A binder for this site on the DUF1540 domain-containing protein from Clostridium has a mixed surface to cover. Most of it is loop, where aromatic rings, acids, lysines and exposed backbone lie close together. The problem is to bury the rings without leaving the neighbouring polar groups cut off from water and short of partners.

Target sequence: MAKLNCSVKNCTNNYDSYCCINEIKVVGAQASASEATCCENFQESEDAFTNNIQTPNINLSINCEATNCNHNSNCTCEADYVDINGAWAYECGETKCSSFSCK

Starting antibody Fv: VH: QVQLVQSGAEVKKPGASVKVSCKAFGYTFTSYPIHWVRQAPGQGLEWVGWIRTKLGRTNYAQKFQGRVTMTRDTSISTAYMELSRLRSDDTAVYYCARGDSNIDALDIWGQGTMVTVSS VL: DIQMTQSPSSVSASVGDRVTIACRASESIFTYLNWYQQRPGKAPQLLIYAASSLYSGVPSRFSGSGSGTDFTLTINSLQPEDFATYYCQQYKSYAITFGGGTKLEIK

Backbone model:
Amino acid sequence: MAKLNCSVKNCTNNYDSYCCINEIKVVGAQASASEATCCENFQESEDAFTNNIQTPNINLSINCEATNCNHNSNCTCEADYVDINGAWAYECGETKCSSFSCK
Amino acid sequence: QVQLVQSGAEVKKPGASVKVSCKAFGYTFTSYPIHWVRQAPGQGLEWVGWIRTKLGRTNYAQKFQGRVTMTRDTSISTAYMELSRLRSDDTAVYYCARGDSNIDALDIWGQGTMVTVSS
Amino acid sequence: DIQMTQSPSSVSASVGDRVTIACRASESIFTYLNWYQQRPGKAPQLLIYAASSLYSGVPSRFSGSGSGTDFTLTINSLQPEDFATYYCQQYKSYAITFGGGTKLEIK
Repeated sequence: MAKLNCSVKNCTNNYDSYCCINEIKVVGAQASASEATCCENFQESEDAFTNNIQTPNINLSINCEATNCNHNSNCTCEADYVDINGAWAYECGETKCSSFSCK
Repeated sequence: QVQLVQSGAEVKKPGASVKVSCKAFGYTFTSYPIHWVRQAPGQGLEWVGWIRTKLGRTNYAQKFQGRVTMTRDTSISTAYMELSRLRSDDTAVYYCARGDSNIDALDIWGQGTMVTVSS
Repeated sequence: DIQMTQSPSSVSASVGDRVTIACRASESIFTYLNWYQQRPGKAPQLLIYAASSLYSGVPSRFSGSGSGTDFTLTINSLQPEDFATYYCQQYKSYAITFGGGTKLEIK
């Protein structure tokens, strides 16, 4: 479990810079920098009247493909704090884990 | 070189509309949103809204809802802001600016377009 | 909307001085804050992003700090070209907002 803040306001799972699902996956298996990562669970909120997530989570489970990250242990993020950026993103690829730390 | 070039100054009467253009050079236009920010003479910066250039989706500041329309033409890498039912307090320099999601900031600004509303 | 309050509204200082400009948010914005410089008659230019990160090409005499509600921009060893107005800007909320600006005048 990690504390997570997320600036991605266009995501249906975002509420007040927290995530409303309790598990996410960061992709980018060959990432050597934050820009090569993204949140797989990003879902754009403007196109549809998708039912919004009711409860924001301060802590959640983070699965992570980015094995070059110092925080990755067996495809799980062991960081105490994670920040996901992409305030104006409309696609997964425009989000990133800004807590990525290359080995 | 990366730049945003805006249309020239406009003088309008109250009740009219104005449409300002913002042409992008030196980067992939559809990969970055365009924000519009205005500045009344001697005053601070005020966000008007933004457009996601790929799909044309928009978000407007509450103050401008119902009076502003933002569009783009991807074939000529140009964004537009149209403000209707102009009032004297709409007199301002109108800037376009590129949003960069890698840093979550407005990294490239147009030169500004002065819009003057006077009777 | 999140209100951003800058202080002071203006400051006069001499070349070589250290200047500190404050920005306060009406609620916590974490580190979701940018600083811009606007020289007279020019468009704003990005100076600092994410509260403390220096934008490419910005001199190292500029620095930003803070988190939550209280942020500062510091200029060490003021230069003549630093004569400008400085704005903070939050992006925590969907509708971004700017501070009212701090005008820096050279004595």

All structures and binding effects here are predicted by computation, not measured at the bench. Numbering runs sequentially along each chain and follows no antibody scheme. Each round mutates the working design, meaning the best one so far.

Round 1 makes heavy-chain G99S + light-chain Y32W, and this variant is predicted to bind the target about as well as the start. In CDR-H3, serine rests against target W88, which glycine only grazes. In CDR-L1, tryptophan keeps the tyrosine's contacts with target C6 and S7 and adds N5 and S17, but gives up a hydrogen bond to target D83. Light-chain Y91 gains contact with target W88, while light-chain K92 loses its salt bridge to target D16. Added packing may offset the lost polar bonds. The start remains the working design.

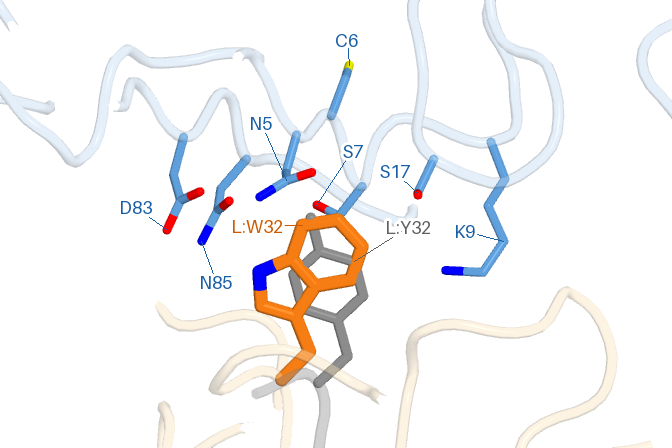
Light-chain Y32W near target N5, C6, S7, S17 and D83, with the old side chain gray, the new one orange and target residues blue. Dashes in these pictures mark polar contacts in a single prediction; some don't hold up in repeat predictions, and the text doesn't count them.

Round 2 brings in heavy-chain R57K + S101N, and binding is expected to increase relative to the working design. Lysine in CDR-H2 preserves the salt bridge to target E44 and trades contact with target E46 for Y90. In CDR-H3, serine simply lies against target G86, whereas asparagine also touches target W88, hydrogen-bonds to its backbone, and pairs backbone to backbone with G86. Heavy-chain R52 gains a salt bridge to target E91, and the backbone hydrogen bond from heavy-chain N102 moves from target K96 to N85. Fuller pairing with the target loop is a plausible reason, though neither mutation is tested alone. Both are carried forward.

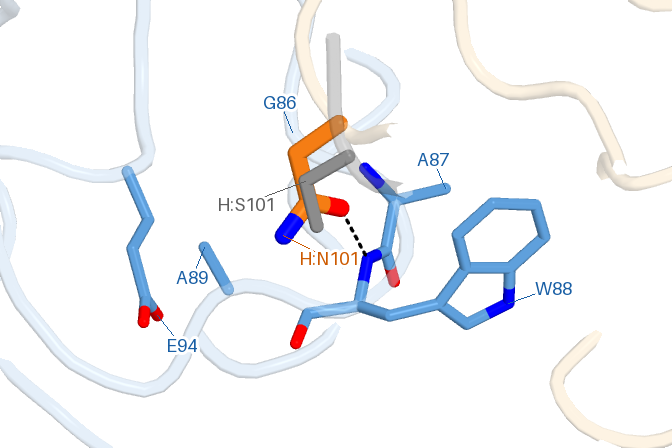
Heavy-chain S101N beside target G86, A87, W88 and A89.

In round 3, with heavy-chain A105S + light-chain I96V, modelled association with the target seems to hold. These positions, in CDR-H3 and CDR-L3, only skim target W88 before and after. Adding a hydroxyl and trimming a methyl apparently change little where contact is so slight. Neither mutation is kept.

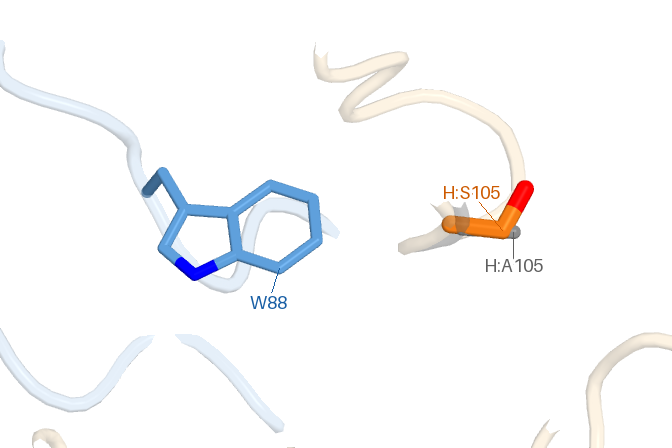
Heavy-chain A105S near target W88.

In round 4, the predicted effect of heavy-chain N101W + A105F, judged against the working design, is a large reduction in binding. Beforehand, the asparagine is hydrogen-bonded to the backbone of target G86 and W88, and the alanine sits at the fringe of W88. The variant cannot be placed reliably on the target, so its contacts are unknown. Two bulky rings may crowd CDR-H3 while also removing a useful amide. The pair is dropped.

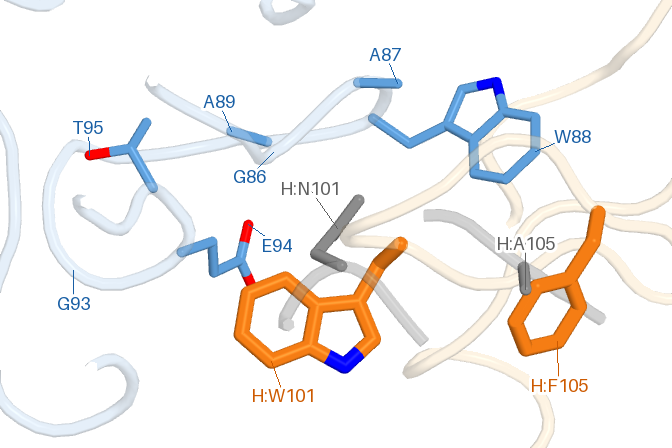
Heavy-chain N101W + A105F with target G86, A87, W88 and E94.

Round 5 tries heavy-chain D104L, a variant predicted to bind far worse. This CDR-H3 aspartate links two stretches of the target, hydrogen-bonding to S7 and to the backbone of G86 and A87. Leucine is similar in size and branching, but its side chain cannot accept hydrogen bonds. No dependable pose emerges, plausibly because those target groups lose their partner. Aspartate stays.

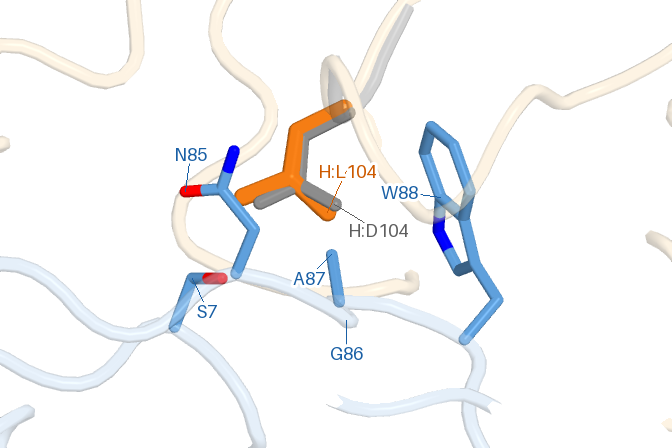
Heavy-chain D104L, laid onto the earlier design's pose, with target S7, N85, G86 and A87.

Once heavy-chain D100I + N102F is considered in round 6, binding is expected to decrease sharply. In the working design's CDR-H3, D100 hardly meets target W88, while N102 lies against target K96 and bonds through its backbone to target N85. The variant's placement is too uncertain to give new contacts. Two hydrophobic replacements could reshape the loop or suit its polar surroundings poorly, and their effects cannot be separated. Both are discarded.

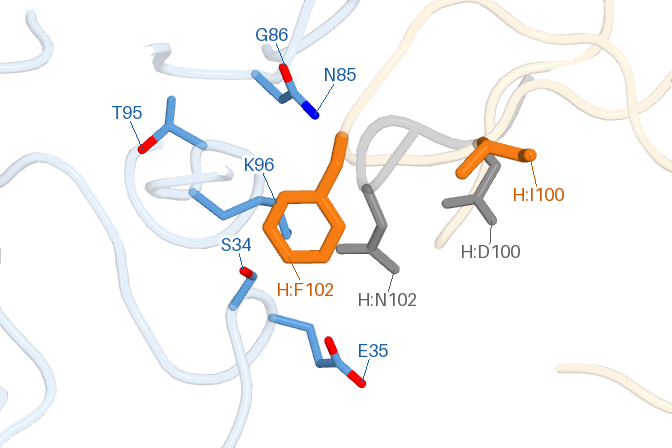
Heavy-chain D100I + N102F, overlaid on the earlier pose, with target E35, N85, G86 and K96.

With light-chain F30D + Y32F in round 7, computed association seems to deteriorate severely. The first mutation removes a CDR-L1 ring that covers target N5, S17 and Y18, and may put an acid near target D16. The second strips the hydroxyl from a tyrosine that now hydrogen-bonds to the backbone of target C6 and S7. Charge repulsion or lost bonds could be responsible, but there is no trustworthy pose to check. The working design is unchanged.

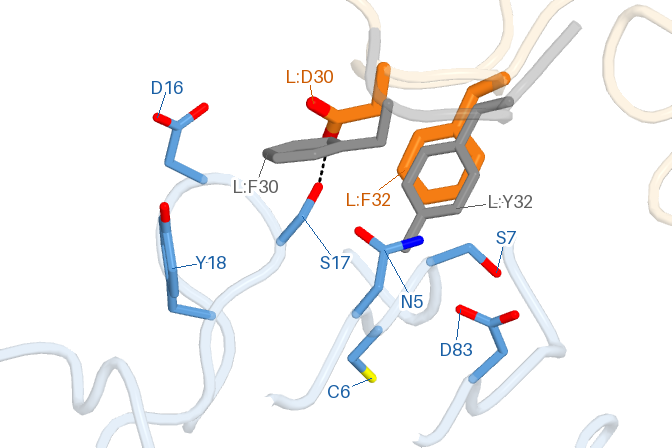
Light-chain F30D + Y32F among target N5, C6, S7, D16, S17 and Y18.

The effect of light-chain Y91T + S93N in round 8 is a steep reduction in predicted binding. In CDR-L3, Y91 leans on target S7 and makes a backbone hydrogen bond to target K9, which light-chain S93 only brushes. The model does not settle on a bound arrangement for the variant. A short, branched threonine may fail to support the loop as the ring does, although the asparagine could also contribute. Neither is retained.

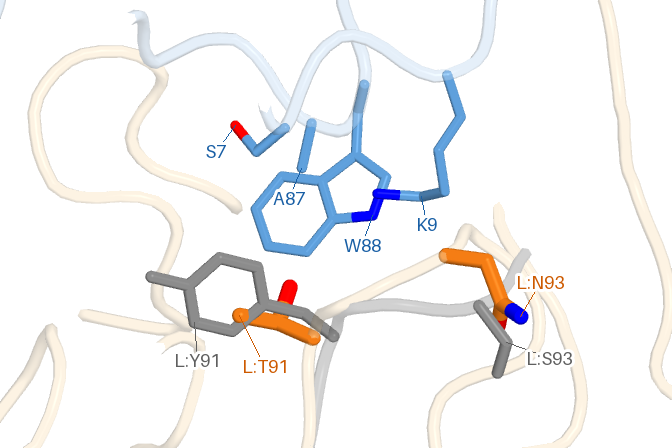
Light-chain Y91T + S93N, superimposed on the earlier pose, with target S7, K9, A87 and W88.

Round 9 makes light-chain F30L + I96D, and the variant is predicted to bind better. Leucine keeps contact with target N5 but lets go of S17 and Y18. At position 96, an isoleucine that scarcely reaches target W88 becomes an aspartate that hydrogen-bonds to it and forms a salt bridge with target K9. A carboxylate suits a spot offering both a lysine charge and an indole NH. Among other shifts, light-chain E27 no longer sits close to the like charge of target D16, and light-chain Y94 loses a bond to the backbone of target K9 while gaining contact with W88. Both mutations enter the working design.

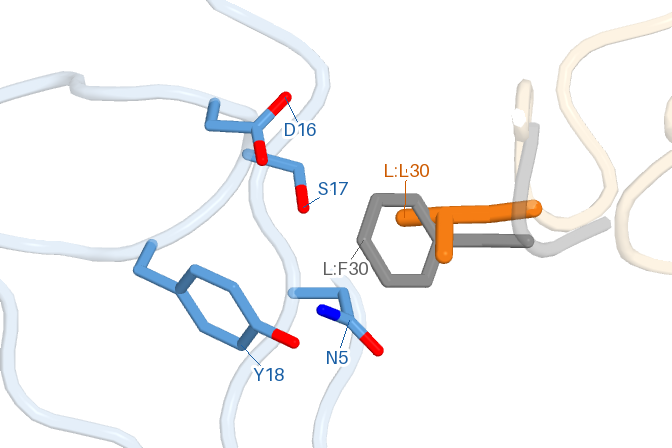
Light-chain F30L beside target N5, D16, S17 and Y18.

Round 10 applies the reversal, light-chain L30F, and binding is expected to stay level with the working design. Phenylalanine recovers target S17 and Y18, but light-chain E27 again approaches target D16, so the effects may cancel. Since either residue serves at position 30, the previous gain appears to come mainly from light-chain I96D. Leucine stays.

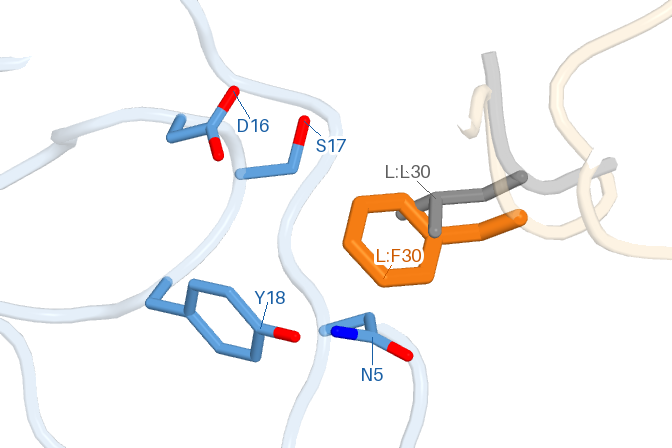
Light-chain L30F beside target N5, D16, S17 and Y18.

With heavy-chain R52S in round 11, modelled association seems to improve. The CDR-H2 arginine lies against target Y90 and, at this stage, forms a salt bridge with target E94. Serine keeps only the Y90 contact. Heavy-chain N101 gains a hydrogen bond to the backbone of target A87, while heavy-chain D104 loses packing with target G86, as does light-chain Y94 with target W88. The contacts do not clearly explain the gain, though a smaller residue might let neighbouring loops settle more comfortably. The mutation is carried forward.

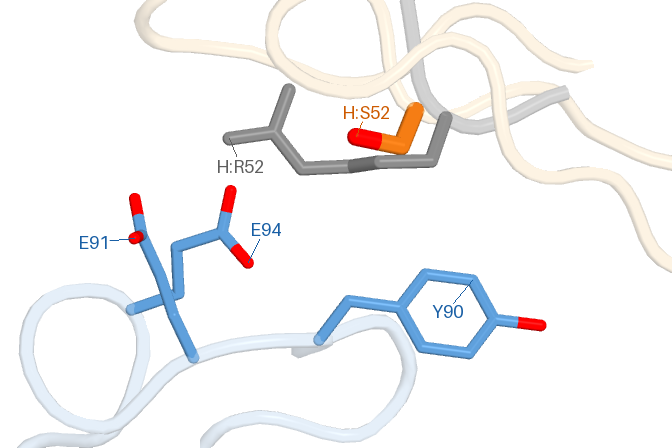
Heavy-chain R52S with target Y90, E91 and E94.

In round 12, the computed effect of heavy-chain W50S + light-chain D96F is a large reduction in binding. The CDR-H2 tryptophan spans target W88 and Y90, whereas serine makes no lasting contact. Phenylalanine still meets target W88 but forfeits the aspartate's hydrogen bond to it and the salt bridge to target K9. Aromatic cover and polar pairing disappear together, so either loss could dominate. The pair is rejected.

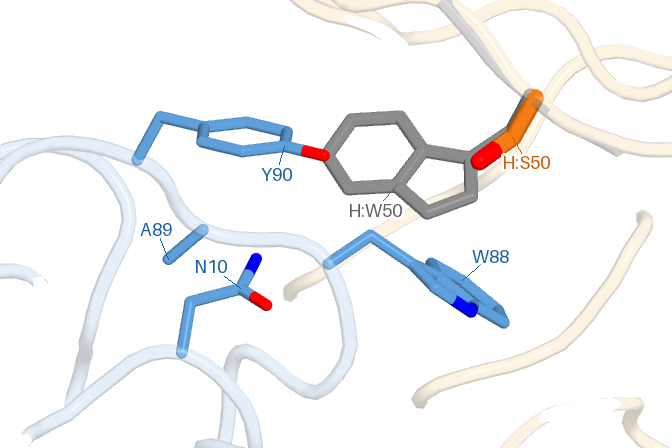
Heavy-chain W50S near target N10, W88, A89 and Y90.

Round 13 tries heavy-chain H35L + light-chain L30Q, a variant predicted to bind about the same. Leucine in CDR-H1 sits against target W88 as histidine does, suggesting that this position mainly fills space. Glutamine exchanges contact with target N5 for a hydrogen bond to target S17, perhaps an even trade where water can compete. Neither is adopted.

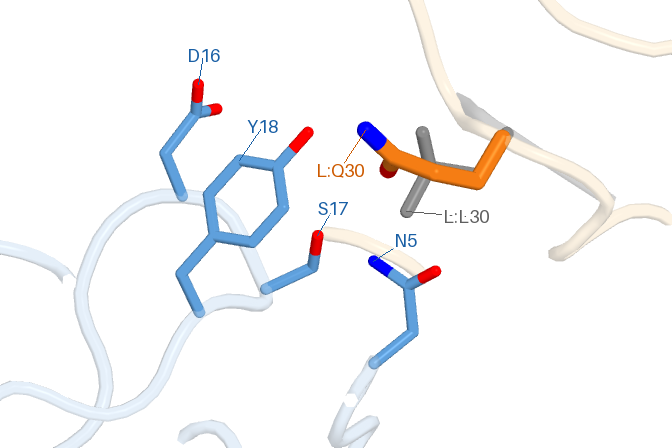
Light-chain L30Q with target N5, D16, S17 and Y18.

Once heavy-chain L106T + light-chain Y32D is considered in round 14, binding is expected to decrease. In CDR-H3, the shorter threonine nearly loses the leucine's contact with target W88. The aspartate only grazes target S7 and S17, giving up the tyrosine's close fit and its hydrogen bonds to the backbone of target C6 and S7. Both replacements probably lack the reach, and both are dropped.

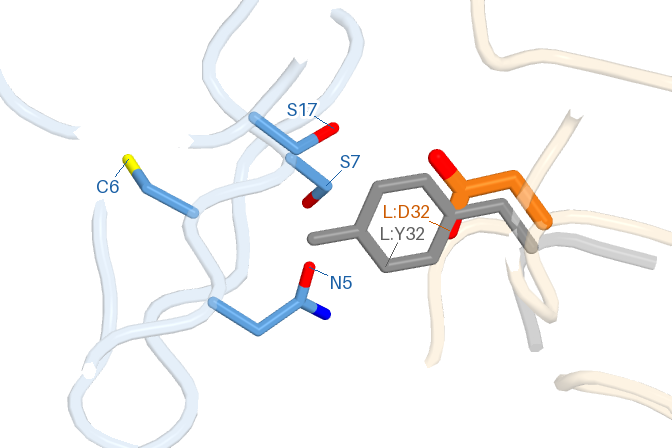
Light-chain Y32D near target N5, C6, S7 and S17.

With heavy-chain D104A in round 15, predicted association seems to deteriorate greatly. Alanine makes only glancing contact with target N85 and W88, and the hydrogen bonds to target S7, G86 and A87 vanish. Light-chain Y32 gains a bond to target D83 and loses contact with S17. Both a small and a larger nonpolar residue fare badly at position 104, which points to the missing carboxylate more than to size. Aspartate is retained.

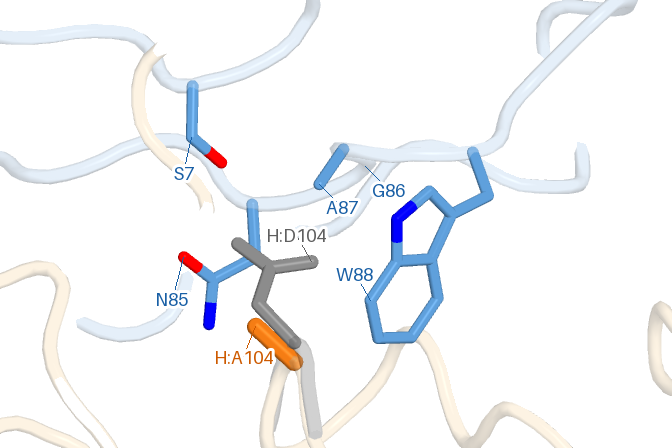
Heavy-chain D104A with target S7, N85, G86, A87 and W88.

The predicted effect of heavy-chain G99A in round 16, judged against the working design, is neutral. The added methyl firms up a marginal contact with target W88, and light-chain Y91 also reaches that residue. As with serine here, there seems to be room for a small side chain without an evident reward. Glycine stays.

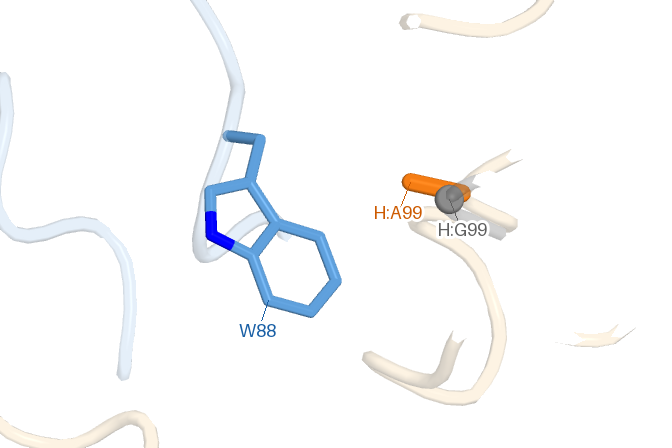
Heavy-chain G99A next to target W88.

The best design overall is the one from round 11, carrying heavy-chain R52S + R57K + S101N and light-chain F30L + I96D. It is predicted to bind far better than the start, and its interface is modelled with confidence.

Final sequence: VH: QVQLVQSGAEVKKPGASVKVSCKAFGYTFTSYPIHWVRQAPGQGLEWVGWISTKLGKTNYAQKFQGRVTMTRDTSISTAYMELSRLRSDDTAVYYCARGDNNIDALDIWGQGTMVTVSS VL: DIQMTQSPSSVSASVGDRVTIACRASESILTYLNWYQQRPGKAPQLLIYAASSLYSGVPSRFSGSGSGTDFTLTINSLQPEDFATYYCQQYKSYADTFGGGTKLEIK

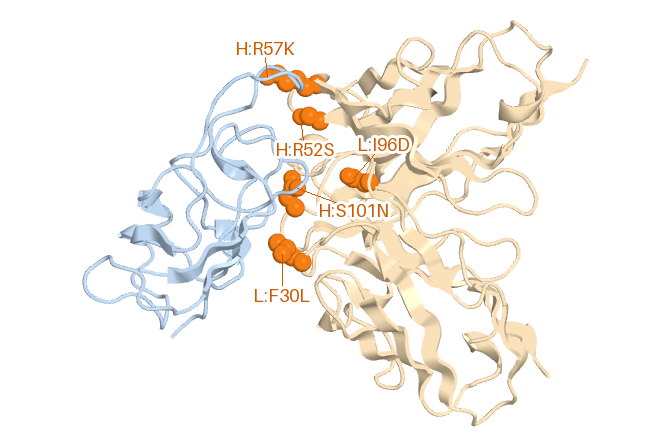
The whole final complex, with the target pale blue, the binder pale orange and side chains that differ from the start as orange spheres.

The predictions favor a binder that surrounds target W88 while satisfying the polar groups beside it. The clearest preferences are for two aspartates: heavy-chain D104, bonded to target S7 and the backbone of G86 and A87, and light-chain D96, paired with target K9 and W88. Heavy-chain W50 and L106 supply large hydrophobic side chains against that tryptophan. Heavy-chain N101 and light-chain Y32 offer an amide and a phenol to target backbone, and heavy-chain K57 offers a positive charge to target E44. Support for these five comes only from paired mutations. At heavy-chain 52, beside target Y90, serine is favored over arginine despite the lost salt bridge.

There is latitude at light-chain 30, where leucine, phenylalanine and glutamine appear comparable, and some at heavy-chain 35 and 99. The predictions argue against nonpolar residues at heavy-chain 104 and, less specifically, against loading CDR-H3 with bulky hydrophobic groups or shrinking the aromatics at heavy-chain 50 and light-chain 32 and 91. On this surface, they reward well-placed polar partners more than extra contact alone.